This notebook follows a computed minibinder against a RepB family plasmid replication initiator protein from Parasutterella; the target sequence may be one domain of it. Every structure and binding effect described here is a computational prediction, not a measurement.

Target sequence: MKTKSKSGTLYKEDILQSVLELTAVQAEILSFILSGKTSDAIDLKAFYPVTAADISLLRDMEPQLAFETLQKESSSLFDQFVMIRGGIEAESDEDMEFYRWLGQLRYYEDDKAVGYLFSDMVKLYLPDILKSLQIREKKSSPIQRELGLFGDESGN

Starting design, the first parent: MLDKEDLKGLSAEERIKKISEFYAKKLEEAFEKLEEMAKKGKLSDEELMYEMRLARRQANLRTLQAYFEVREEEAKKKKQ

The predicted pose of the binder on its target:
């Protein structure tokens, strides 16, 4: 049987593009939840909490605005598709898969929080997602990269 | 400068405090360097404000990443 070609690089480019299309708040939330994790650490049955207080700290926002921002950004993230060509389980670069970042989004009104249930795409592609988040962060300011005070430049 | 070995044996509150102090100090260092660049004419006023805002956001993000790790560890202890 004649095999179709698969470069092994297109899905990485697609993941990077999907990460670049996130809003700054969305990318920051994913960063503080996922950074430092291996795929084994991602529990596809757990809701990962994000609170208005987290957003207040992250963005220097008043609490009410932080919760409104959290709700808007989370809903927007839930609505996003991620298209991947030639993914890990695909047979060729022509095979396309469509994923979500989140399988479920849960609101905790009394706690001013949301819960993220990650899709299996996040677990399967976590190394590429983390690399893409780092690339995005470094692109935001060459000056911050040269300063080297906050990034993973020293050891990742 | 912050070494995870320096956090071993500390309570959750003590770890959060040390992490917050570490990144507050790094942010102060970043502001000093950015202000020096602006005084030398390497940054406009707009660029300085942008870079200072970005530095603050990066410091806050790193604090939250570390805080999230502490929060997850404490949640595991309560399930035992």
């Amino acid at each position: 049987m004649k095999t179709k070609s698969k470069s092994g690089t297109l899905y990485k480019e697609d993941i990077l593009q999907s990460v670049l299309e996130l809003t700054a708040v969305q990318a920051e939330i994913l960063s503080f939840i996922l950074s430092g994790k291996t795929s084994d650490a991602i529990d596809l049955k757990a809701f990962y909490p994000v609170t208005a207080a987290d957003i207040s700290l992250l963005r220097d926002m008043e609490p009410q605005l932080a919760f409104e921002t959290l709700q808007k950004e989370s809903s927007s993230l839930f609505d996003q598709f991620v298209m991947i060509r030639g993914g890990i389980e695909a047979e060729s670069d022509e095979d396309m898969e469509f994923y979500r970042w989140l399988g479920q989004l849960r609101y905790y009104e009394d706690d001013k929080a949301v819960g993220y249930l990650f899709s299996d795409m996040v677990k399967l592609y976590l190394p590429d997602i983390l690399k893409s988040l780092q690339i995005r962060e470094k692109k935001s300011s060459p000056i911050q990269r040269e300063l080297g005070l906050f990034g993973d430049e020293s050891g990742n | 400068m912050l070494d995870k070995e320096d956090l071993k044996g500390l309570s959750a509150e003590e770890r959060i405090k040390k992490i917050s102090e570490f990144y507050a100090k790094k942010l102060e260092e970043a502001f000093e360097k950015l202000e020096e660049m602006a005084k030398k004419g390497k940054l406009s006023d707009e660029e300085l404000m942008y870079e200072m805002r970005l530095a603050r956001r990066q410091a806050n993000l790193r604090t939250l990443q570390a805080y999230f790790e502490v929060r997850e560890e404490e949640a595991k202890k309560k399930k035992q």

The 80-residue binder lays two helices against the target. On helix 1, Lys26, Leu27 and Ala30 sit near the target's Leu149 and Phe150, while Lys33, Leu34 and Met37 reach Leu147 and Ile143. Helix 2 carries more of the contact. Glu51 hydrogen-bonds to the target's Ser141 and Gln144. Leu61, Leu64 and Phe68 pack around the target's Phe32, with Leu57 and Leu58 close by. Charged side chains surround this greasy patch: Arg62 pairs with the target's Glu137, Arg71 with Asp54, and Glu72 with Lys37.

## Trial 1: Asn60 to Tyr, Gln65 to Phe

Both replacements are on helix 2, and together they come out far behind the parent in the prediction. In the parent, Asn60 hydrogen-bonds to the backbone of the target's Leu57 and packs on Leu58, while Gln65 packs on Phe32 and Ser35 and hydrogen-bonds to Ser35. The new pair gives no trustworthy bound position, so its contacts can't be read. Tyrosine is much bulkier than asparagine, which may be part of the trouble, but the two effects can't be separated. The parent stays.

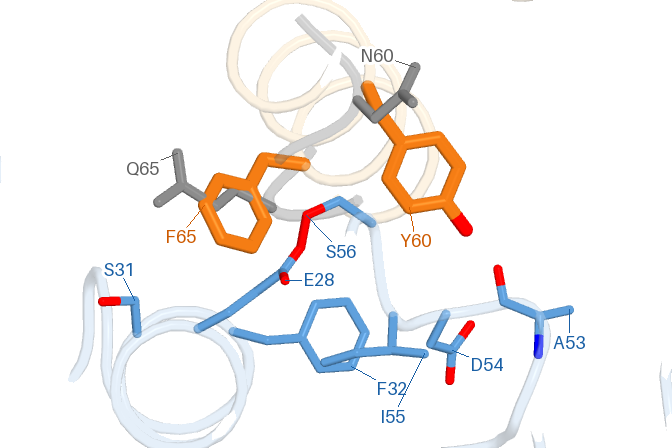
Close-up of Gln65 to Phe and Asn60 to Tyr, with the old side chains gray, the new ones orange, and target residues including Glu28, Phe32 and Asp54 blue. Only one of the repeated predictions is pictured each time, with dashes for its possible hydrogen bonds; the text counts only contacts that most of the models share.

## Trial 2: Arg62 to Gly, Arg71 to Trp

This pair removes two arginines from helix 2, and predicted binding is far weaker. Arg62 forms a salt bridge with the target's Glu137, hydrogen-bonds to the backbone of Phe150 and packs on that residue. Arg71 pairs with Asp54 and hydrogen-bonds to the backbone of Pro49. The model finds no dependable placement for the variant. Losing two positive charges that face acidic target residues is a likely cause, though neither loss is tested alone. The parent is unchanged.

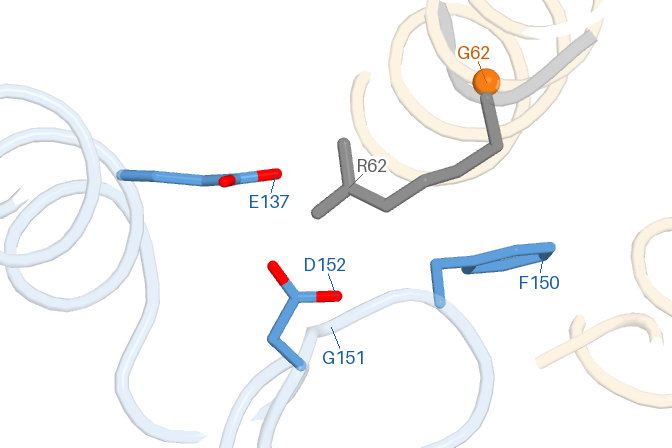
Close-up of Arg62 to Gly, laid onto the earlier design's pose, with target residues Glu137, Phe150, Gly151 and Asp152.

## Trial 3: Gln58 to Ser, Glu69 to Ser

Here two helix 2 residues become serine, and the prediction is about level with the parent. Gln58 packs on the target's Gln144 and Phe150; Ser58 keeps only Phe150. Residue 69 has no steady target contact before or after. On helix 1, Lys26 loses its contacts with Leu149, while Ala30, Lys33 and Leu34 gain packing there. These shifts may offset one another. The parent is kept.

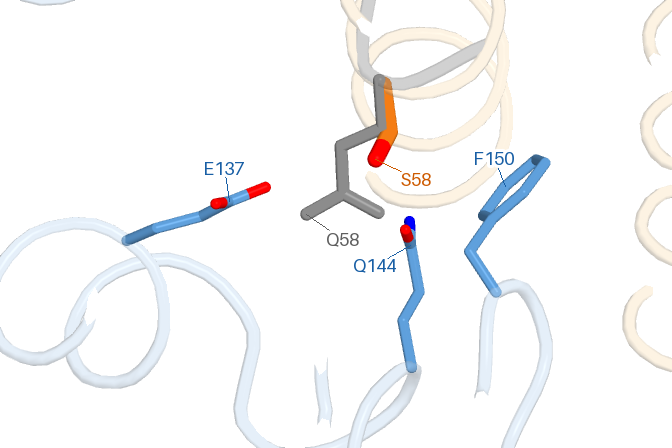
Close-up of Gln58 to Ser, with target residues Glu137, Gln144 and Phe150.

## Trial 4: Arg57 to Asn, Gln65 to Lys

Again on helix 2, this pair leaves predicted binding roughly where it was. Arg57 packs on the target's Glu28 and on Arg59, whose like charge is close; Asn57 hydrogen-bonds to Glu28 instead. Lys65 gives up the hydrogen bond to Ser35 but still packs on Phe32 and Ser35, and adds Ser31. The retained packing may explain why little changes. The parent carries on.

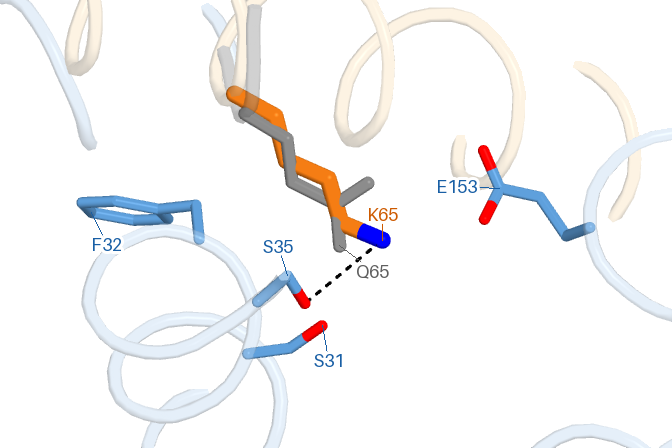
Close-up of Gln65 to Lys, with target residues Ser31, Phe32, Ser35 and Glu153.

## Trial 5: Gln58 to Met, Leu64 to Glu

With these helix 2 replacements, the modelled interaction gets much weaker. Gln58 packs on the target's Gln144 and Phe150, and Leu64 on Phe32, Asp54, Leu57 and Leu58. No reliable position emerges for the variant. Glu64 would place a negative charge among greasy side chains and near the acidic Asp54, a plausible reason for the failure, although Met58 may contribute. The parent remains.

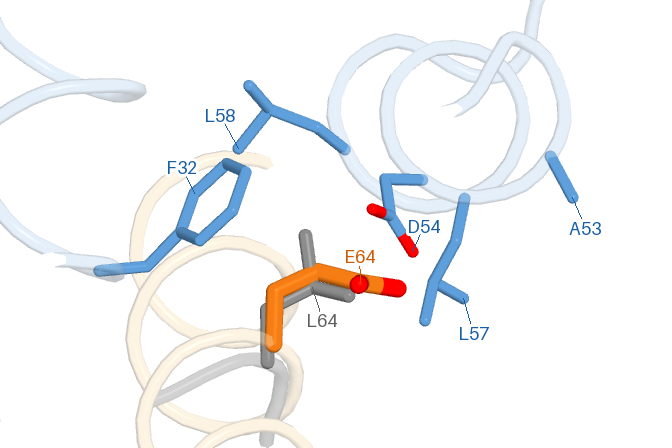
Close-up of Leu64 to Glu, laid onto the earlier design's pose, with target residues Phe32, Ala53, Asp54, Leu57 and Leu58.

## Trial 6: Phe31 to Tyr, Gln58 to Gly

One replacement falls on each helix, and the pair comes out ahead in the prediction. Residue 31 has no steady target contact in either form. Gly58 gives up the packing of Gln58 on the target's Gln144 and Phe150, leaving only faint contact with Glu137 and Phe150. Elsewhere, Met37 gains Leu147 and Arg56 gains Asp60, while Lys26 loses Leu149. Those gains may help, but the contacts don't show which replacement matters. This design becomes the parent.

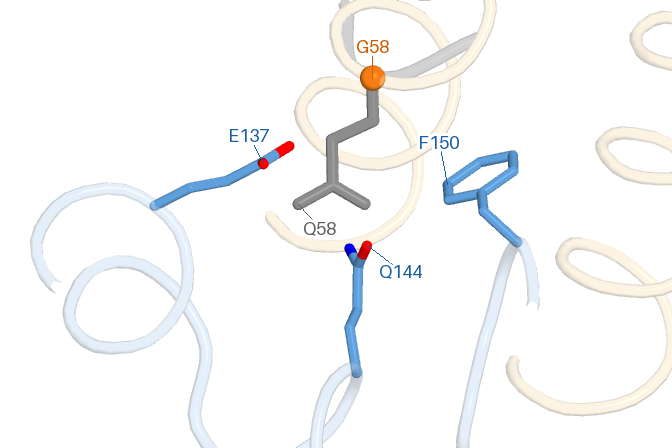
Close-up of Gln58 to Gly, with target residues Glu137, Gln144 and Phe150.

## Trial 7: Gly58 to Leu, Phe68 to Tyr

Both on helix 2, these replacements put the variant far behind the parent in the prediction. Gly58 only grazes the target's Glu137 and Phe150, while Phe68 packs on Phe32, Ile33, Tyr48 and Pro49. The variant has no convincing bound position. Leucine adds greasy bulk where glycine has no side chain, which may be harmful, but Tyr68 can't be cleared from this trial alone. The parent holds.

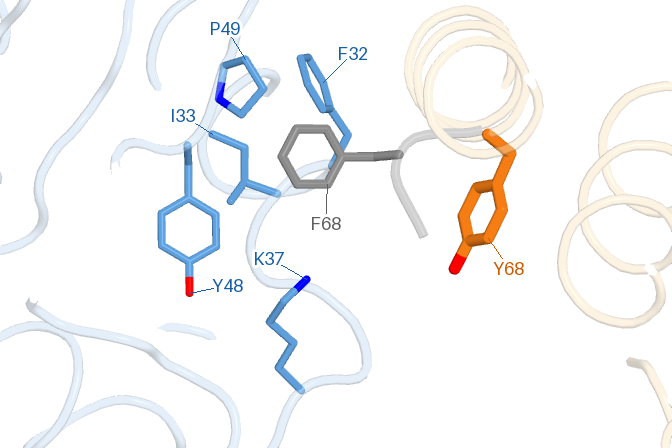
Close-up of Phe68 to Tyr, laid onto the earlier design's pose, with target residues Phe32, Ile33, Lys37, Tyr48 and Pro49.

## Trial 8: Lys33 to Phe, Arg57 to Gln

Changing one residue on each helix makes predicted binding far weaker. Lys33 lightly contacts the target's Leu147 and Leu149; Phe33 packs on Leu147. Arg57 packs on Glu28, Leu58 and Arg59, whereas Gln57 keeps only slight contact with Leu58 and Arg59. Losing the positive charge near Glu28 may cost something, but the contacts don't account for so large a drop. The parent stands.

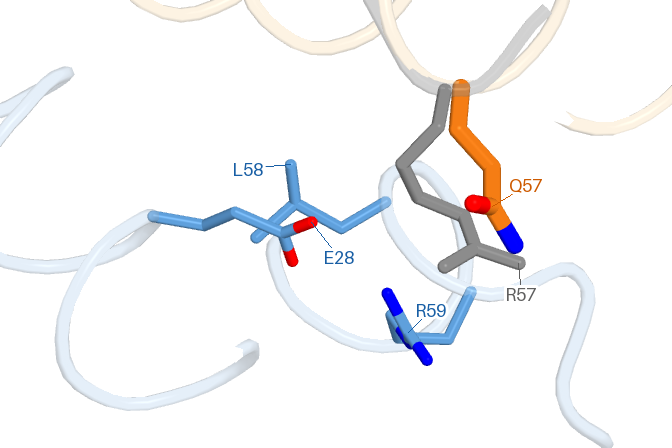
Close-up of Arg57 to Gln, with target residues Glu28, Leu58 and Arg59.

## Trial 9: Met37 to Leu, Arg57 to Glu

This pair, again split between the helices, comes out behind the parent in the prediction. Met37 packs on the target's Ile143 and Leu147, but Leu37 makes only weak contact with Ile143. Glu57 forms a salt bridge with Arg59 while bringing its negative charge near Glu28. That repulsion may offset the new pairing, and the thinner packing at residue 37 may also count. The parent is retained.

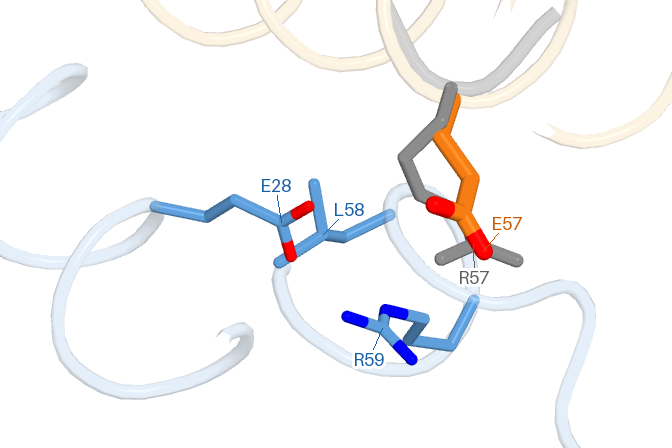
Close-up of Arg57 to Glu, with target residues Glu28, Leu58 and Arg59.

## Trial 10: Tyr50 to Arg, Ala55 to Leu

Two helix 2 replacements leave the modelled interaction weaker. Arg50 keeps the hydrogen bond that Tyr50 makes to the backbone of the target's Ser140. Ala55 has slight contact with Gln144 and Phe150, while Leu55 packs on both and on Leu149. Leu54 loses its packing on Ser140. On paper the contacts look fuller, so they don't explain the result. The parent is not replaced.

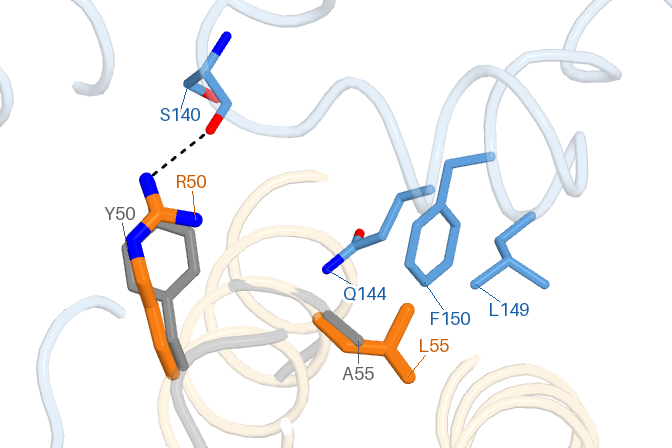
Close-up of Ala55 to Leu and Tyr50 to Arg, with target residues Ser140, Gln144, Leu149 and Phe150.

## Trial 11: Gln65 to Met, Glu72 to Leu

These replacements sit near the end of helix 2, and predicted binding is weaker with them. Met65 keeps the packing of Gln65 on the target's Phe32 and Ser35 and adds Ser31. Glu72, however, loses its salt bridge with Lys37, and Leu72 barely meets that lysine. The missing charge pair is a reasonable suspect, though Met65 is not ruled out. The parent stays in place.

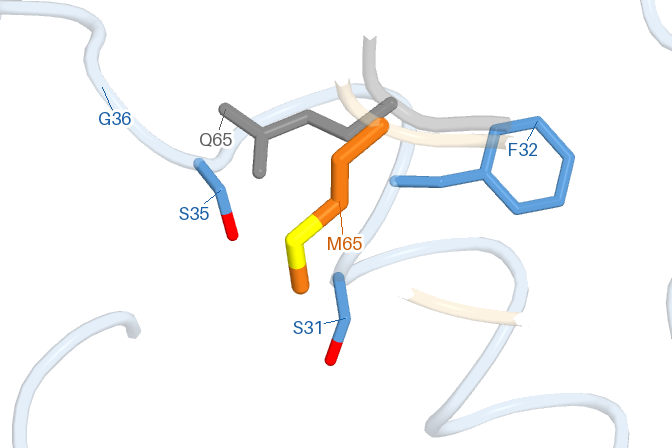
Close-up of Gln65 to Met, with target residues Ser31, Phe32, Ser35 and Gly36.

## Trial 12: Arg57 to Ala, Tyr67 to Gln

Both helix 2 side chains touch the target, and replacing them puts the variant far behind in the prediction. Arg57 packs on Glu28, Leu58 and Arg59; Tyr67 packs on Leu57. The model can't place the variant with any assurance. Alanine is too short to replace arginine's reach, and glutamine lacks tyrosine's aromatic ring. Either loss may matter. The parent continues.

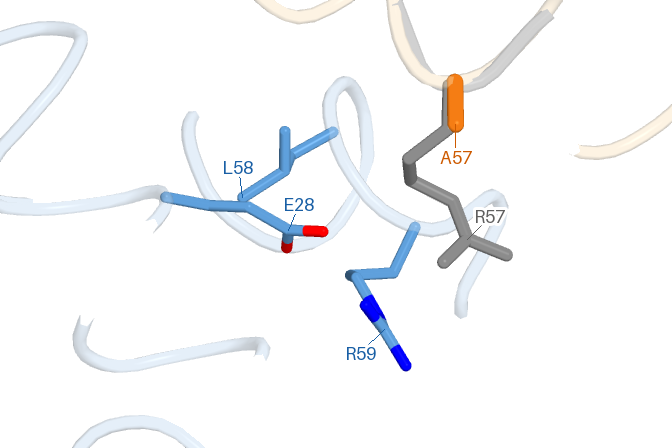
Close-up of Arg57 to Ala, laid onto the earlier design's pose, with target residues Glu28, Leu58 and Arg59.

## Trial 13: Arg57 to Asn, Arg62 to Ser

Two arginines on helix 2 give way to smaller polar residues, and the modelled interaction gets far weaker. Arg57 packs on the target's Glu28, Leu58 and Arg59, while Arg62 pairs with Glu137 and packs on Phe150. No bound arrangement can be relied on. Asn57 came out level beside Lys65 in an earlier background, so the loss of Arg62's charge opposite Glu137 draws more suspicion, without proof. The parent persists.

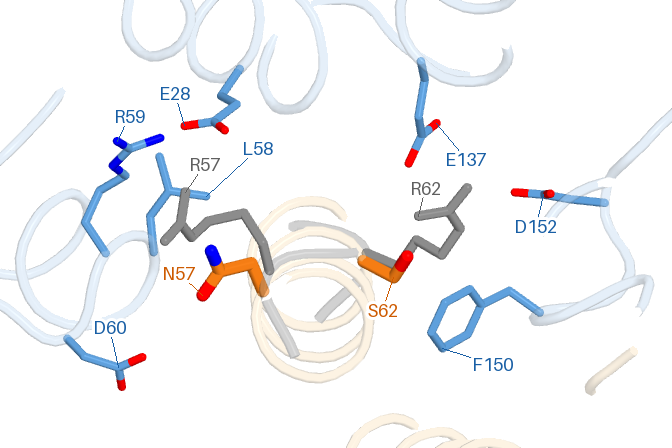
Close-up of Arg57 to Asn and Arg62 to Ser, laid onto the earlier design's pose, with target residues including Glu28, Arg59, Glu137 and Asp152.

## Trial 14: Leu61 to Phe, Glu72 to Ala

Also on helix 2, this pair makes predicted binding much weaker. Leu61 packs on the target's Glu28, Ser31, Phe32 and Leu58, and Glu72 forms a salt bridge with Lys37. The variant's position is too uncertain to interpret. Phenylalanine is larger than leucine and may crowd its site, while alanine can't pair with Lys37; the trial doesn't separate them. The parent is still the one to beat.

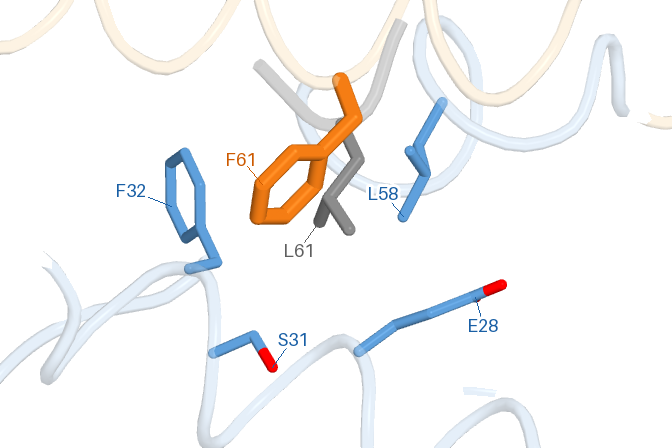
Close-up of Leu61 to Phe, with target residues Glu28, Ser31, Phe32 and Leu58.

## Trial 15: Ile16 to Met, Phe68 to Tyr

One replacement lies on helix 1 and the other on helix 2, and together they come out far ahead in the prediction. Residue 16 has no steady target contact before or after. Tyr68 keeps Phe68's packing on the target's Phe32, Ile33 and Pro49, loses Tyr48, and gains a hydrogen bond to the backbone of Pro49. Tyrosine's ring with an added polar group suits this mixed site, a likely contributor, though Met16's share is unknown. This design becomes the parent.

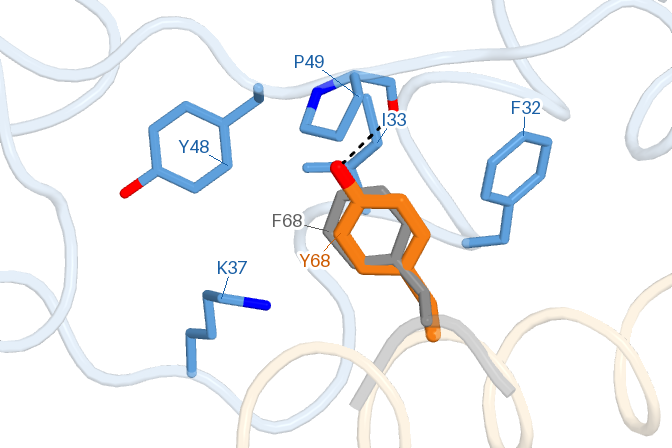
Close-up of Phe68 to Tyr, with target residues Phe32, Ile33, Lys37, Tyr48 and Pro49.

## Trial 16: Ala55 to Leu, Tyr68 to Val

With both replacements on helix 2, the variant falls behind the parent in the prediction. Leu55 turns slight contact with the target's Gln144 and Phe150 into packing on Gln144 and Leu149. Val68 keeps only Phe32, losing Ile33, Pro49 and the hydrogen bond to Pro49's backbone. Valine is smaller and has no polar group, which may explain the decline, although Leu55 could share in it. The parent is not displaced.

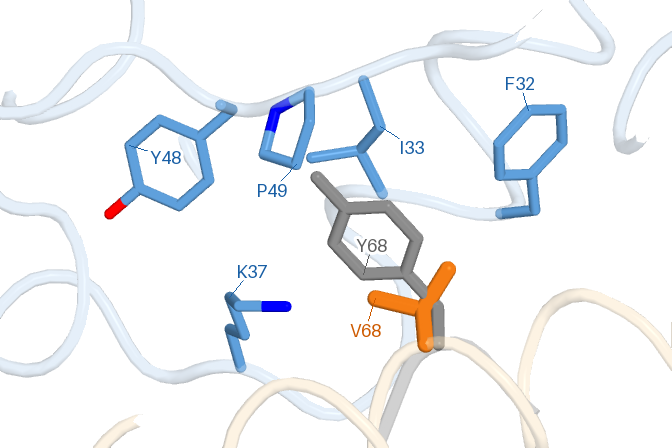
Close-up of Tyr68 to Val, with target residues Phe32, Ile33, Lys37, Tyr48 and Pro49.

## The final design

The best design is the one from trial 15. It carries Ile16 to Met, Phe31 to Tyr, Gln58 to Gly and Phe68 to Tyr, and its predicted binding is far stronger than the starting design's.

Final sequence: MLDKEDLKGLSAEERMKKISEFYAKKLEEAYEKLEEMAKKGKLSDEELMYEMRLARRGANLRTLQAYYEVREEEAKKKKQ

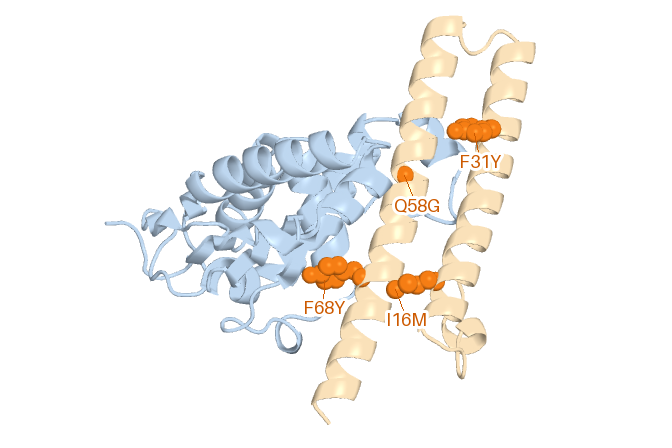
The whole final complex, with the target pale blue, the binder pale orange, and the side chains that differ from the start shown as orange spheres.

## What this target wants from a binder

The predictions favor a helix 2 that fills the greasy patch around the target's Phe32, Leu57 and Leu58 and meets the charges at its edges. Leu61 and Leu64 supply the nonpolar packing; a larger ring at 61 or an acid at 64 appears only in variants that fall far behind. Residue 68 seems to want an aromatic ring, and tyrosine also reaches the backbone of Pro49. Tyr68 does appear in one failed pair, but there it comes with Leu58.

Charge matching also looks valuable. Keeping Arg62 opposite Glu137, Arg71 opposite Asp54 and Glu72 opposite Lys37 is the safer course, since every pair that removes one of these charges comes out behind. At residue 57, arginine remains the default: asparagine is level once, while the pairs with alanine, glutamine or glutamate all trail.

Residue 58 tolerates serine and does well as glycine, whereas methionine and leucine appear only in failures, so added greasy bulk there is best avoided. Leucine at 55 trails both times despite extra packing, a reminder that more contact need not mean stronger predicted binding. At residue 65, lysine is level, while phenylalanine and methionine occur in weaker pairs. Because every trial changes two residues, these lessons are leanings rather than isolated effects.